Engineer: The target is a thermonuclease family protein from Rhodobacterales, possibly a single domain of it.

Target sequence: MLPVLCIIASSGKLAANQTQVLGIVSHVRDVDTVELGGVAVRLNGIDGPELSERIGQEAKLFMAELVLNREVVCNLTGERSHDRLIGICYLNEEDIGAIAIRNGFALDCRRYSGGRYVGLETGAAIASIERASYC

Starting minibinder, 90 residues: MSEEEELRESIALVRRFIRRNFPDVPPDAKIELLYVARSPDGSEATYLFRVKTRSGEYLFFALRRLGGIIIIEPLTEEQMLREYLRLRSQ

The two are predicted to dock like this:
């Protein structure tokens, strides 16, 4: 009884209380990783193609054209991956991971997104991008 | 940027963050500065803020300026007190 009530109240408040980082995008490592003032942020819940492939280089260029030298606001998940923070990042209130998926440059990574982006995947991306085994 | 301008910008950023994420805070709530600490070379700063919700509770926030990025973090009262003591001991 108490755990359920605490979870409901905490979940609503904790979801609103996530740490935010904002800054100008100084570098795009690949379609799913951007740097704000030299701090790397991995986009939660998306999986981009490998840079060793042409589609991976195209996806990187797409993200760079979208966000480079622009102010981005990231809501962090509180997890870290090596040298990176993990979060959901927005350009003008629009989720840049969602933009990448909707334009065919990445796939949803259900394990981490809970399926957040699956409805945005394009047929072309599903056919051309190999989904990572951990997604 | 002067310290006065920096504070004004920091309050504006925190107000925008609160407006988006904490609807129980009135949009015209006073954002109170509790403390500010600056690195010795002046390149970094931490601001501790407090606001009151409609229910009368206090919420606390840290805004950190770290060169080219700004970090805004909600704090519990306990976290705010620990951060204050840490900053004062610098």
């Amino acid at each position: 009884m108490l755990p359920v009530l605490c979870i409901i109240a905490s979940s609503g408040k904790l979801a609103a209380n996530q740490t935010q980082v904002l800054g100008i995008v100084s570098h795009v490592r690949d379609v799913d990783t951007v740097e704000l003032g030299g701090v790397a942020v991995r986009l939660n819940g998306i999986d981009g193609p490998e840079l060793s492939e042409r589609i991976g280089q195209e996806a990187k260029l797409f993200m760079a054209e979208l966000v480079l030298n622009r102010e981005v606001v990231c809501n962090l998940t509180g997890e870290r991956s090596h040298d990176r923070l993990i979060g959901i990042c927005y350009l003008n209130e629009e989720d840049i991971g969602a933009i990448a998926i909707r334009n065919g440059f990445a796939l949803d990574c259900r394990r981490y997104s809970g399926g957040r982006y699956v409805g945005l995947e394009t047929g072309a991306a599903i056919a051309s991008i190999e989904r990572a085994s951990y997604c | 940027m002067s310290e006065e301008e920096e504070l004004r910008e920091s309050i504006a950023l925190v107000r925008r963050f609160i407006r988006r994420n904490f609807p129980d805070v009135p949009p015209d709530a006073k954002i109170e500065l509790l403390y500010v600490a600056r690195s010795p070379d002046g390149s970094e700063a931490t601001y501790l803020f407090r606001v009151k919700t409609r229910s009368g509770e206090y919420l606390f926030f840290a805004l950190r300026r770290l060169g080219g990025i700004i970090i805004i973090e909600p704090l519990t009262e306990e976290q705010m007190l620990r951060e204050y003591l840490r900053l004062r001991s610098q």

Where does the binder sit?

Analyst: Along an exposed target strand. In binder strand 4, I70 and I72 form backbone hydrogen bonds with target L22 and Q20, while I69, I71 and P74 rest against target L36, V21 and Q18. From binder helix 1, F17 meets target Q20, and R20 forms a salt bridge with target E93. All structures and outcomes here are computed predictions, untested by experiment.

Engineer: How does a binder with I69→M and I72→V compare with the start in affinity?

Analyst: It is predicted to fall far short. Binder I69 lay against target L36 and I72 paired with target Q20, but now the binder cannot be placed reliably. This round cannot separate the substitutions, and the start remains the current lead.

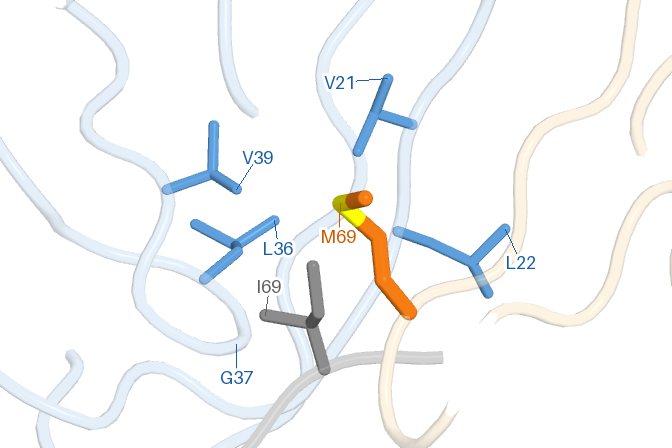
Binder I69→M near target V21, L36 and V39, with the old side chain gray, the new one orange and target residues blue. Each close-up shows one of several predicted models, with close polar atoms joined by dashes; only those that persist from model to model count as bonds in the text.

Engineer: Does binding survive F17→I intact?

Analyst: Yes, essentially intact in the prediction. The smaller side chain still meets target Q20, suggesting that an aromatic ring is unnecessary there. Binder I71 loses contact with target V21, and the substitution is not kept.

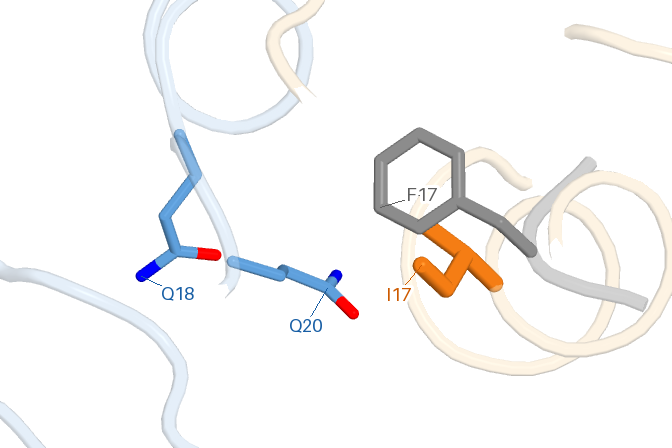
Binder F17→I beside target Q18 and Q20.

Engineer: Do F22→Y and L59→F make the association less stable?

Analyst: Yes, the modelled association is less stable. Neither the loop residue F22 nor L59 in strand 3 had a steady target partner, and both new rings reach target L14. Those added contacts do not explain the decline. Both substitutions are dropped.

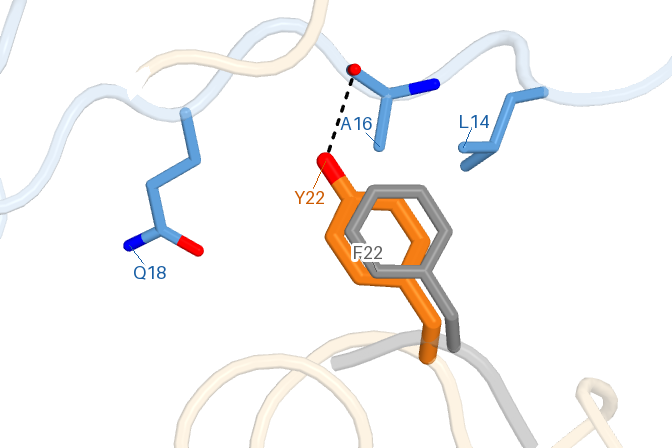
Binder F22→Y near target L14, A16 and Q18, with the old binder overlaid on the new pose.

Engineer: How does F22→L with I70→L compare with the current lead?

Analyst: Its predicted affinity falls short, so the lead stands. Binder position 22 still has no steady partner, and L70 keeps the backbone bond and packing that I70 had with target L22. Losing a beta-branched side chain, which suits a strand, may matter, but neither substitution is isolated.

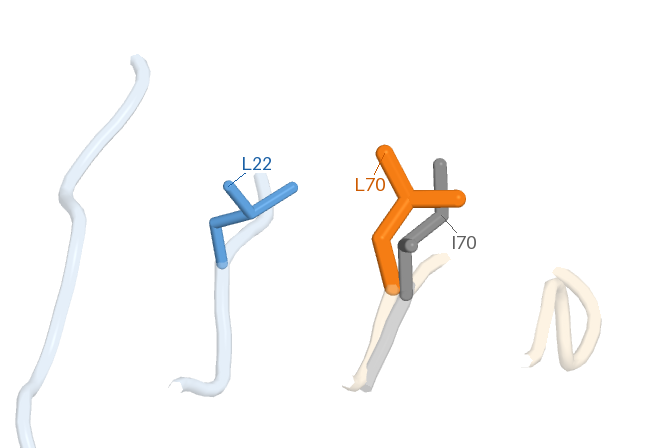
Binder I70→L beside target L22.

Engineer: Does binding hold up under F22→Y and I70→V?

Analyst: Yes, predicted binding is about the same, and neither is kept. The pose shifts, and binder Y22 now grazes target A15, A16 and N17. Binder V70 preserves the backbone bond and packing with target L22. Valine is beta-branched like isoleucine, which fits the strand explanation.

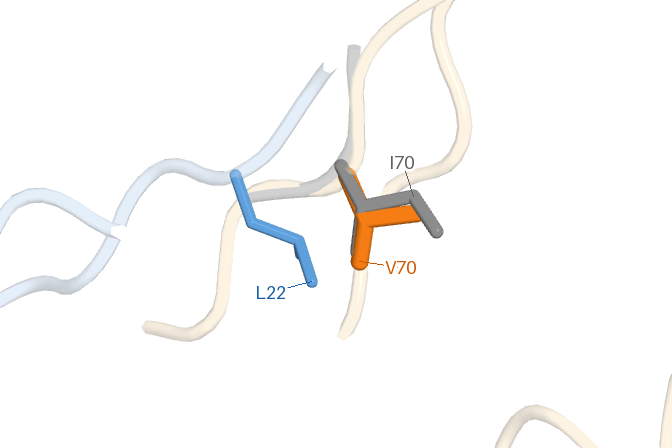
Binder I70→V beside target L22, with the old binder overlaid on the new pose.

Engineer: Does E57→W destabilize the association?

Analyst: No, computed stability is about the same. This position in binder strand 3 has no lasting target contact as either glutamate or tryptophan, so the large ring apparently adds nothing. The lead is unchanged.

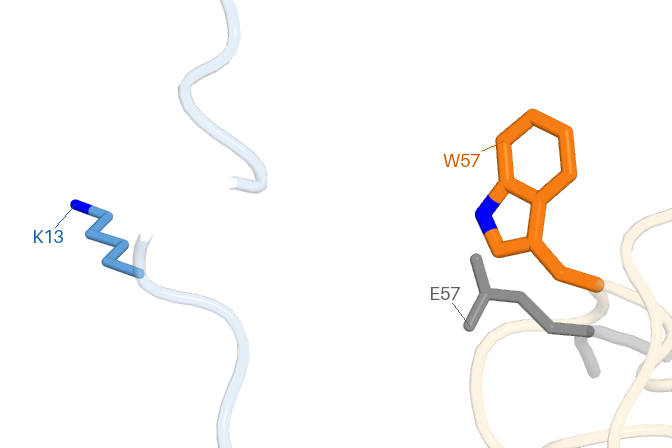
Binder E57→W, shown with target K13.

Engineer: Where does I69→F with I71→D stand against the current lead?

Analyst: Far below it in predicted affinity, so both are discarded. The isoleucines covered target L36 and V21, whereas the variant has no dependable docking position. Burying a charged aspartate against valine is probably costly, and phenylalanine may crowd its neighbors. Either could be responsible.

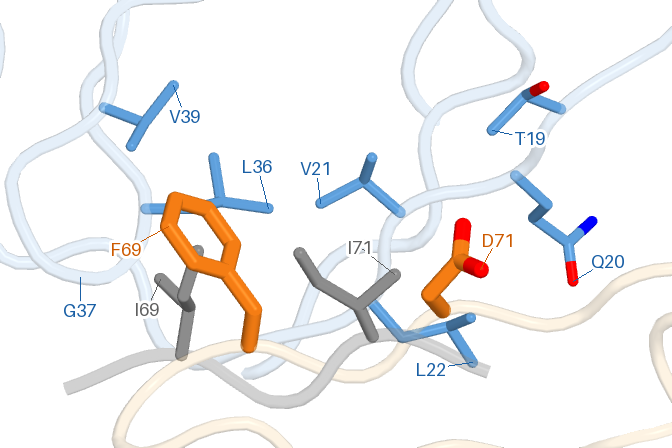
Binder I69→F and I71→D near target V21, L36 and V39.

Engineer: Does binding survive F17→L and E73→K?

Analyst: Yes, it is predicted to stay level, and the lead stays too. Binder L17 still rests on target Q20, and position 73 only brushes target T19 with either charge. Binder F22 gains contact with target A16, without evident benefit.

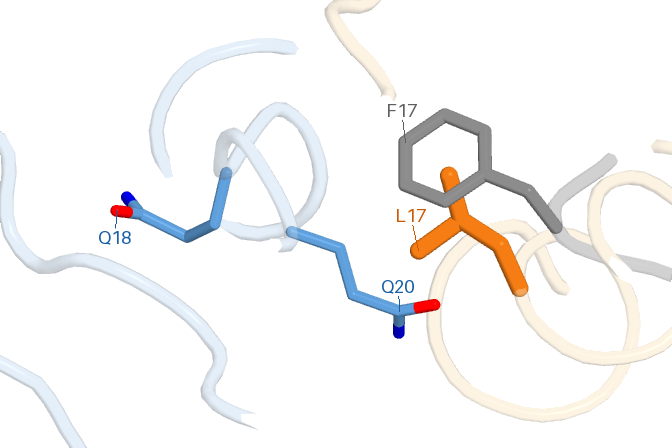
Binder F17→L beside target Q18 and Q20.

Engineer: Is the association less stable with G68→E?

Analyst: No, modelled stability hardly changes. The binder's loop glycine skimmed target G23 and I24, and glutamate skims target L22, G23 and G37. It seems to be accommodated without finding a firm partner, and is not carried forward.

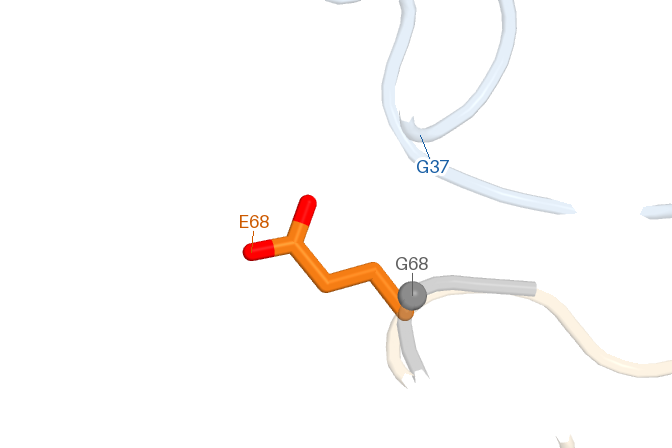
Binder G68→E near target G37, with the old binder overlaid on the new pose.

Engineer: How does N21→L with R64→Y compare in affinity?

Analyst: It is predicted to outperform the current lead. In binder strand 3, R64 had no steady partner, but Y64 lies against I7 on a target helix, a plausible hydrophobic seat for a ring. Binder position 21 moves its light contact from target Q20 to Q18. The pose shifts, and binder R20 loses its salt bridge to target E93. Neither substitution earns sole credit, and both enter the new lead.

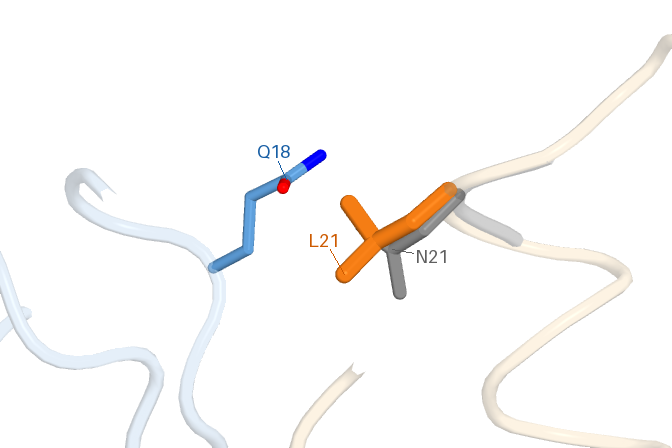
Binder N21→L near target Q18, with the old binder overlaid on the new pose.

Engineer: Does binding remain intact with I72→V and E73→K?

Analyst: Yes, predicted binding is about equal, so neither is adopted. Binder V72 keeps the backbone bond to target Q20, while position 73 trades a hydrogen bond to target S11 for packing against target T19. Tolerance of valine here points toward I69→M as the trouble in the first round, though the background differs.

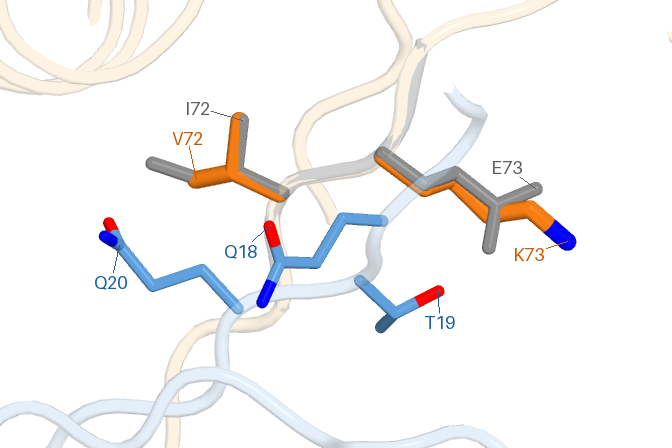
Binder E73→K and I72→V near target Q18, T19 and Q20, with the old binder overlaid on the new pose.

Engineer: Do F22→I and Q79→M loosen the association?

Analyst: No, its expected stability is much the same. Binder position 22 gives up a faint contact with target Q18, and position 79 in helix 2 has no steady partner before or after. Little changes at the interface, and the lead stands.

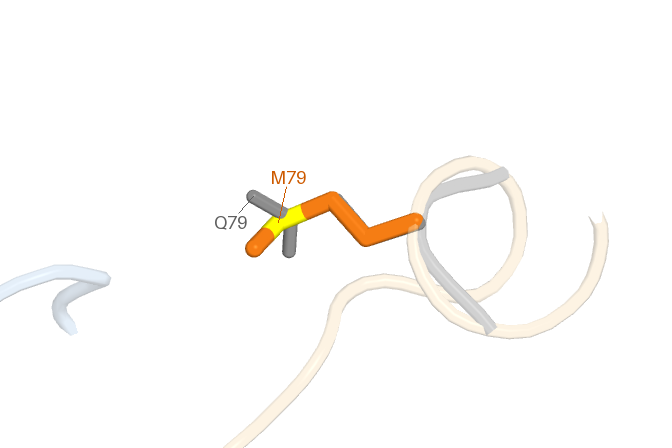
Binder Q79→M, with the old binder overlaid on the new pose and no target residue close enough to draw.

Engineer: How does K52→L with I71→V measure up to the current lead?

Analyst: It comes out ahead in predicted affinity and becomes the lead. Binder I71 touched target V4 and V21, whereas V71 touches target I8 and V21, and binder E73 gains a hydrogen bond to target T19. The smaller hydrophobe may fit better between the target's helix and strand. Binder position 52, in strand 2, has no steady target contact either way, but an indirect contribution remains possible.

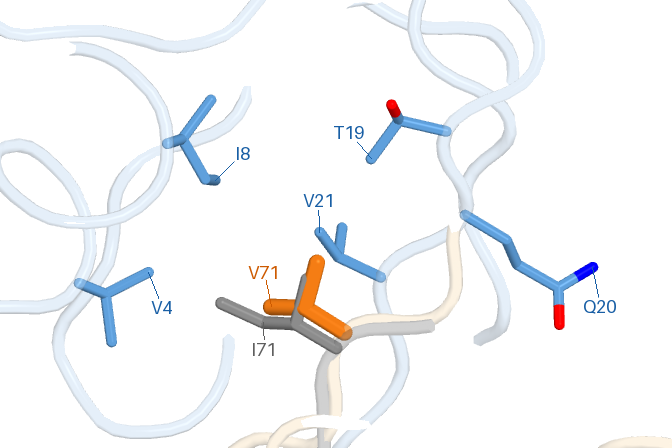
Binder I71→V among target V4, I8, T19 and V21.

Engineer: Does binding come through S43→E and G68→R intact?

Analyst: No, it is predicted to weaken, and both are dropped. Binder loop position 43 remains without a steady partner. R68 retains glycine's glancing contacts with target G23, I24 and G37 and also brushes target L22, while binder E73 loses its bond to target T19. That loss may contribute, but this round cannot assign it to either substitution.

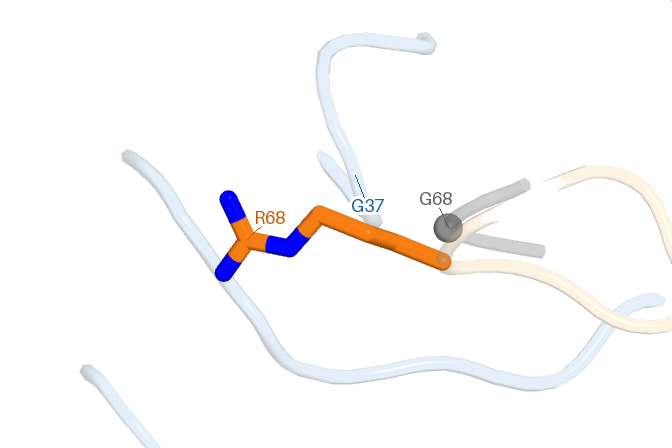
Binder G68→R near target G37.

Engineer: Does P74→S make the association less stable?

Analyst: No, the modelled association becomes more stable. Binder P74 simply leaned on target Q18. S74 pairs backbone to backbone with that residue, bonds to its backbone through the hydroxyl, and uses its own backbone to bond with target N17. Binder Q79 also gains a hydrogen bond to target N17. Proline lacks a backbone NH, so serine plausibly lets the strand pairing extend. It joins the lead.

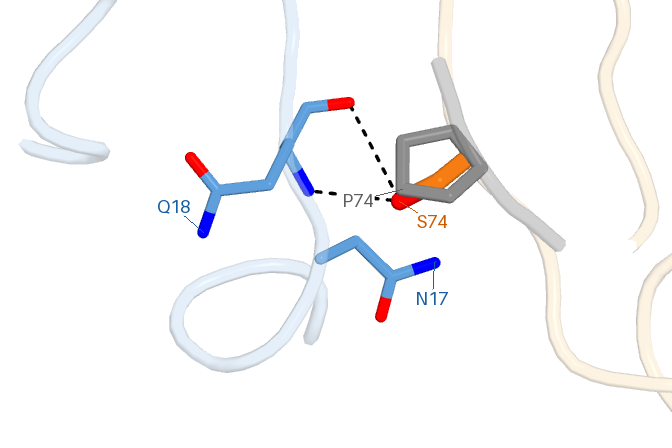
Binder P74→S beside target N17 and Q18.

Engineer: How does G68→R alone compare with the current lead?

Analyst: Its predicted affinity falls far short, and it is rejected. Glycine lightly touched target G23, I24 and G37, while arginine grazes target L22 and G23 in a shifted pose. Binder E44, Y64 and L66 lose their contacts with target M1, I7 and V4, respectively. Since glutamate was tolerated in the starting design, arginine's length or positive charge may be the problem, rather than a strict need for glycine.

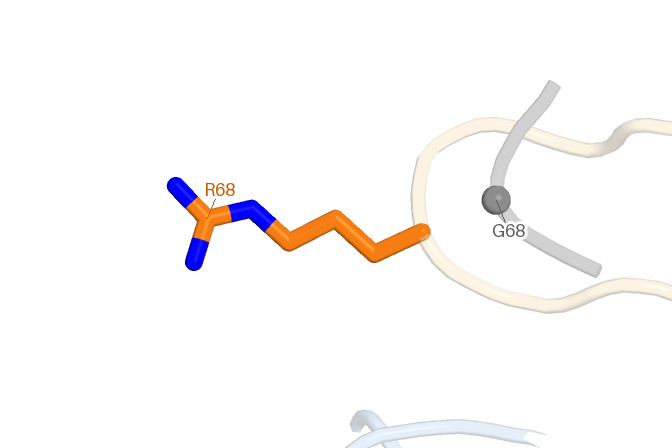
Binder G68→R, with no target residue close enough to draw.

Engineer: Does binding survive I69→T intact?

Analyst: No, predicted binding weakens greatly, so the lead stands. Binder I69 nestled among target V4, V21, L36 and V39, while threonine only skims target V21, L22, L36 and G37. The pose moves, separating binder E44 from target M1 and binder L66 from target I7. Threonine keeps the beta branch but is probably too small and polar for this hydrophobic pocket.

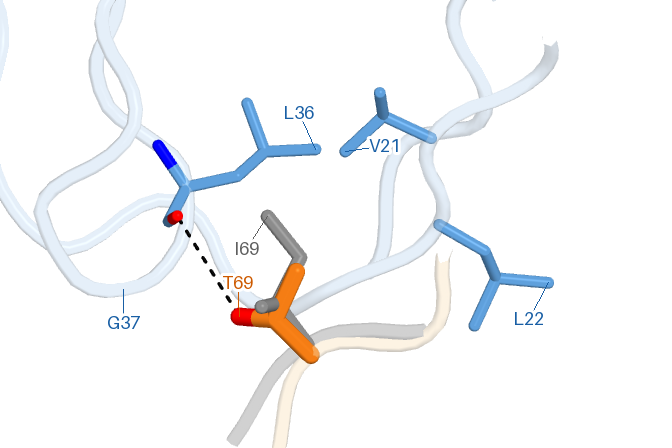
Binder I69→T near target V21, L22, L36 and G37, with the old binder overlaid on the new pose.

Engineer: Which design is best overall?

Analyst: The one carrying N21→L, K52→L, R64→Y, I71→V and P74→S. It is predicted to bind far better than the start, with a confidently modelled interface.

Final sequence: MSEEEELRESIALVRRFIRRLFPDVPPDAKIELLYVARSPDGSEATYLFRVLTRSGEYLFFALYRLGGIIVIESLTEEQMLREYLRLRSQ

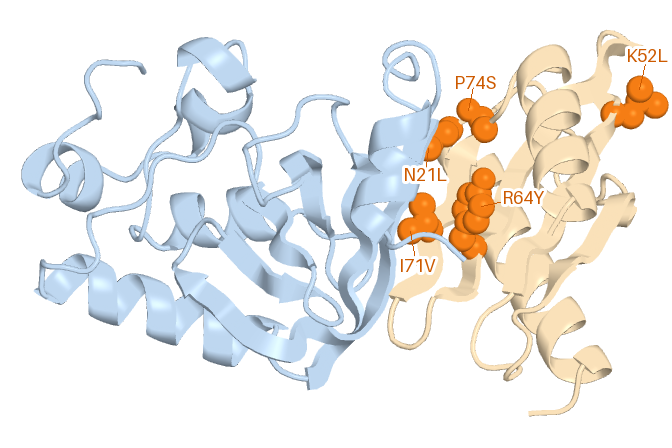
The final complex, with the target pale blue, the binder pale orange and side chains that differ from the start as orange spheres.

Engineer: What does this target want from a binder?

Analyst: The predictions favor a binder strand whose positions 70, 72 and 74 pair with the backbone of target L22, Q20 and Q18, with isoleucine or valine at 70 and 72 and serine at 74. They favor isoleucine at binder 69 for the hydrophobic pocket, and a small hydrophobe at 71 against target V21.

Around that core, binder Y64 and L66 cover the target helix, E73 hydrogen-bonds to target S11 and T19, and Q79 to target N17. Binder F17, L21 and F22 gather at target Q18, with other hydrophobes tolerated at 17, and binder R20 again forms its salt bridge with target E93. L21, L52, Y64 and V71 arrived in pairs, so their individual value is uncertain.

The predictions disfavor arginine at binder 68, threonine at 69 and proline at 74. On the weaker evidence of paired substitutions, they also argue against methionine or phenylalanine at 69, leucine at 70 and aspartate at 71.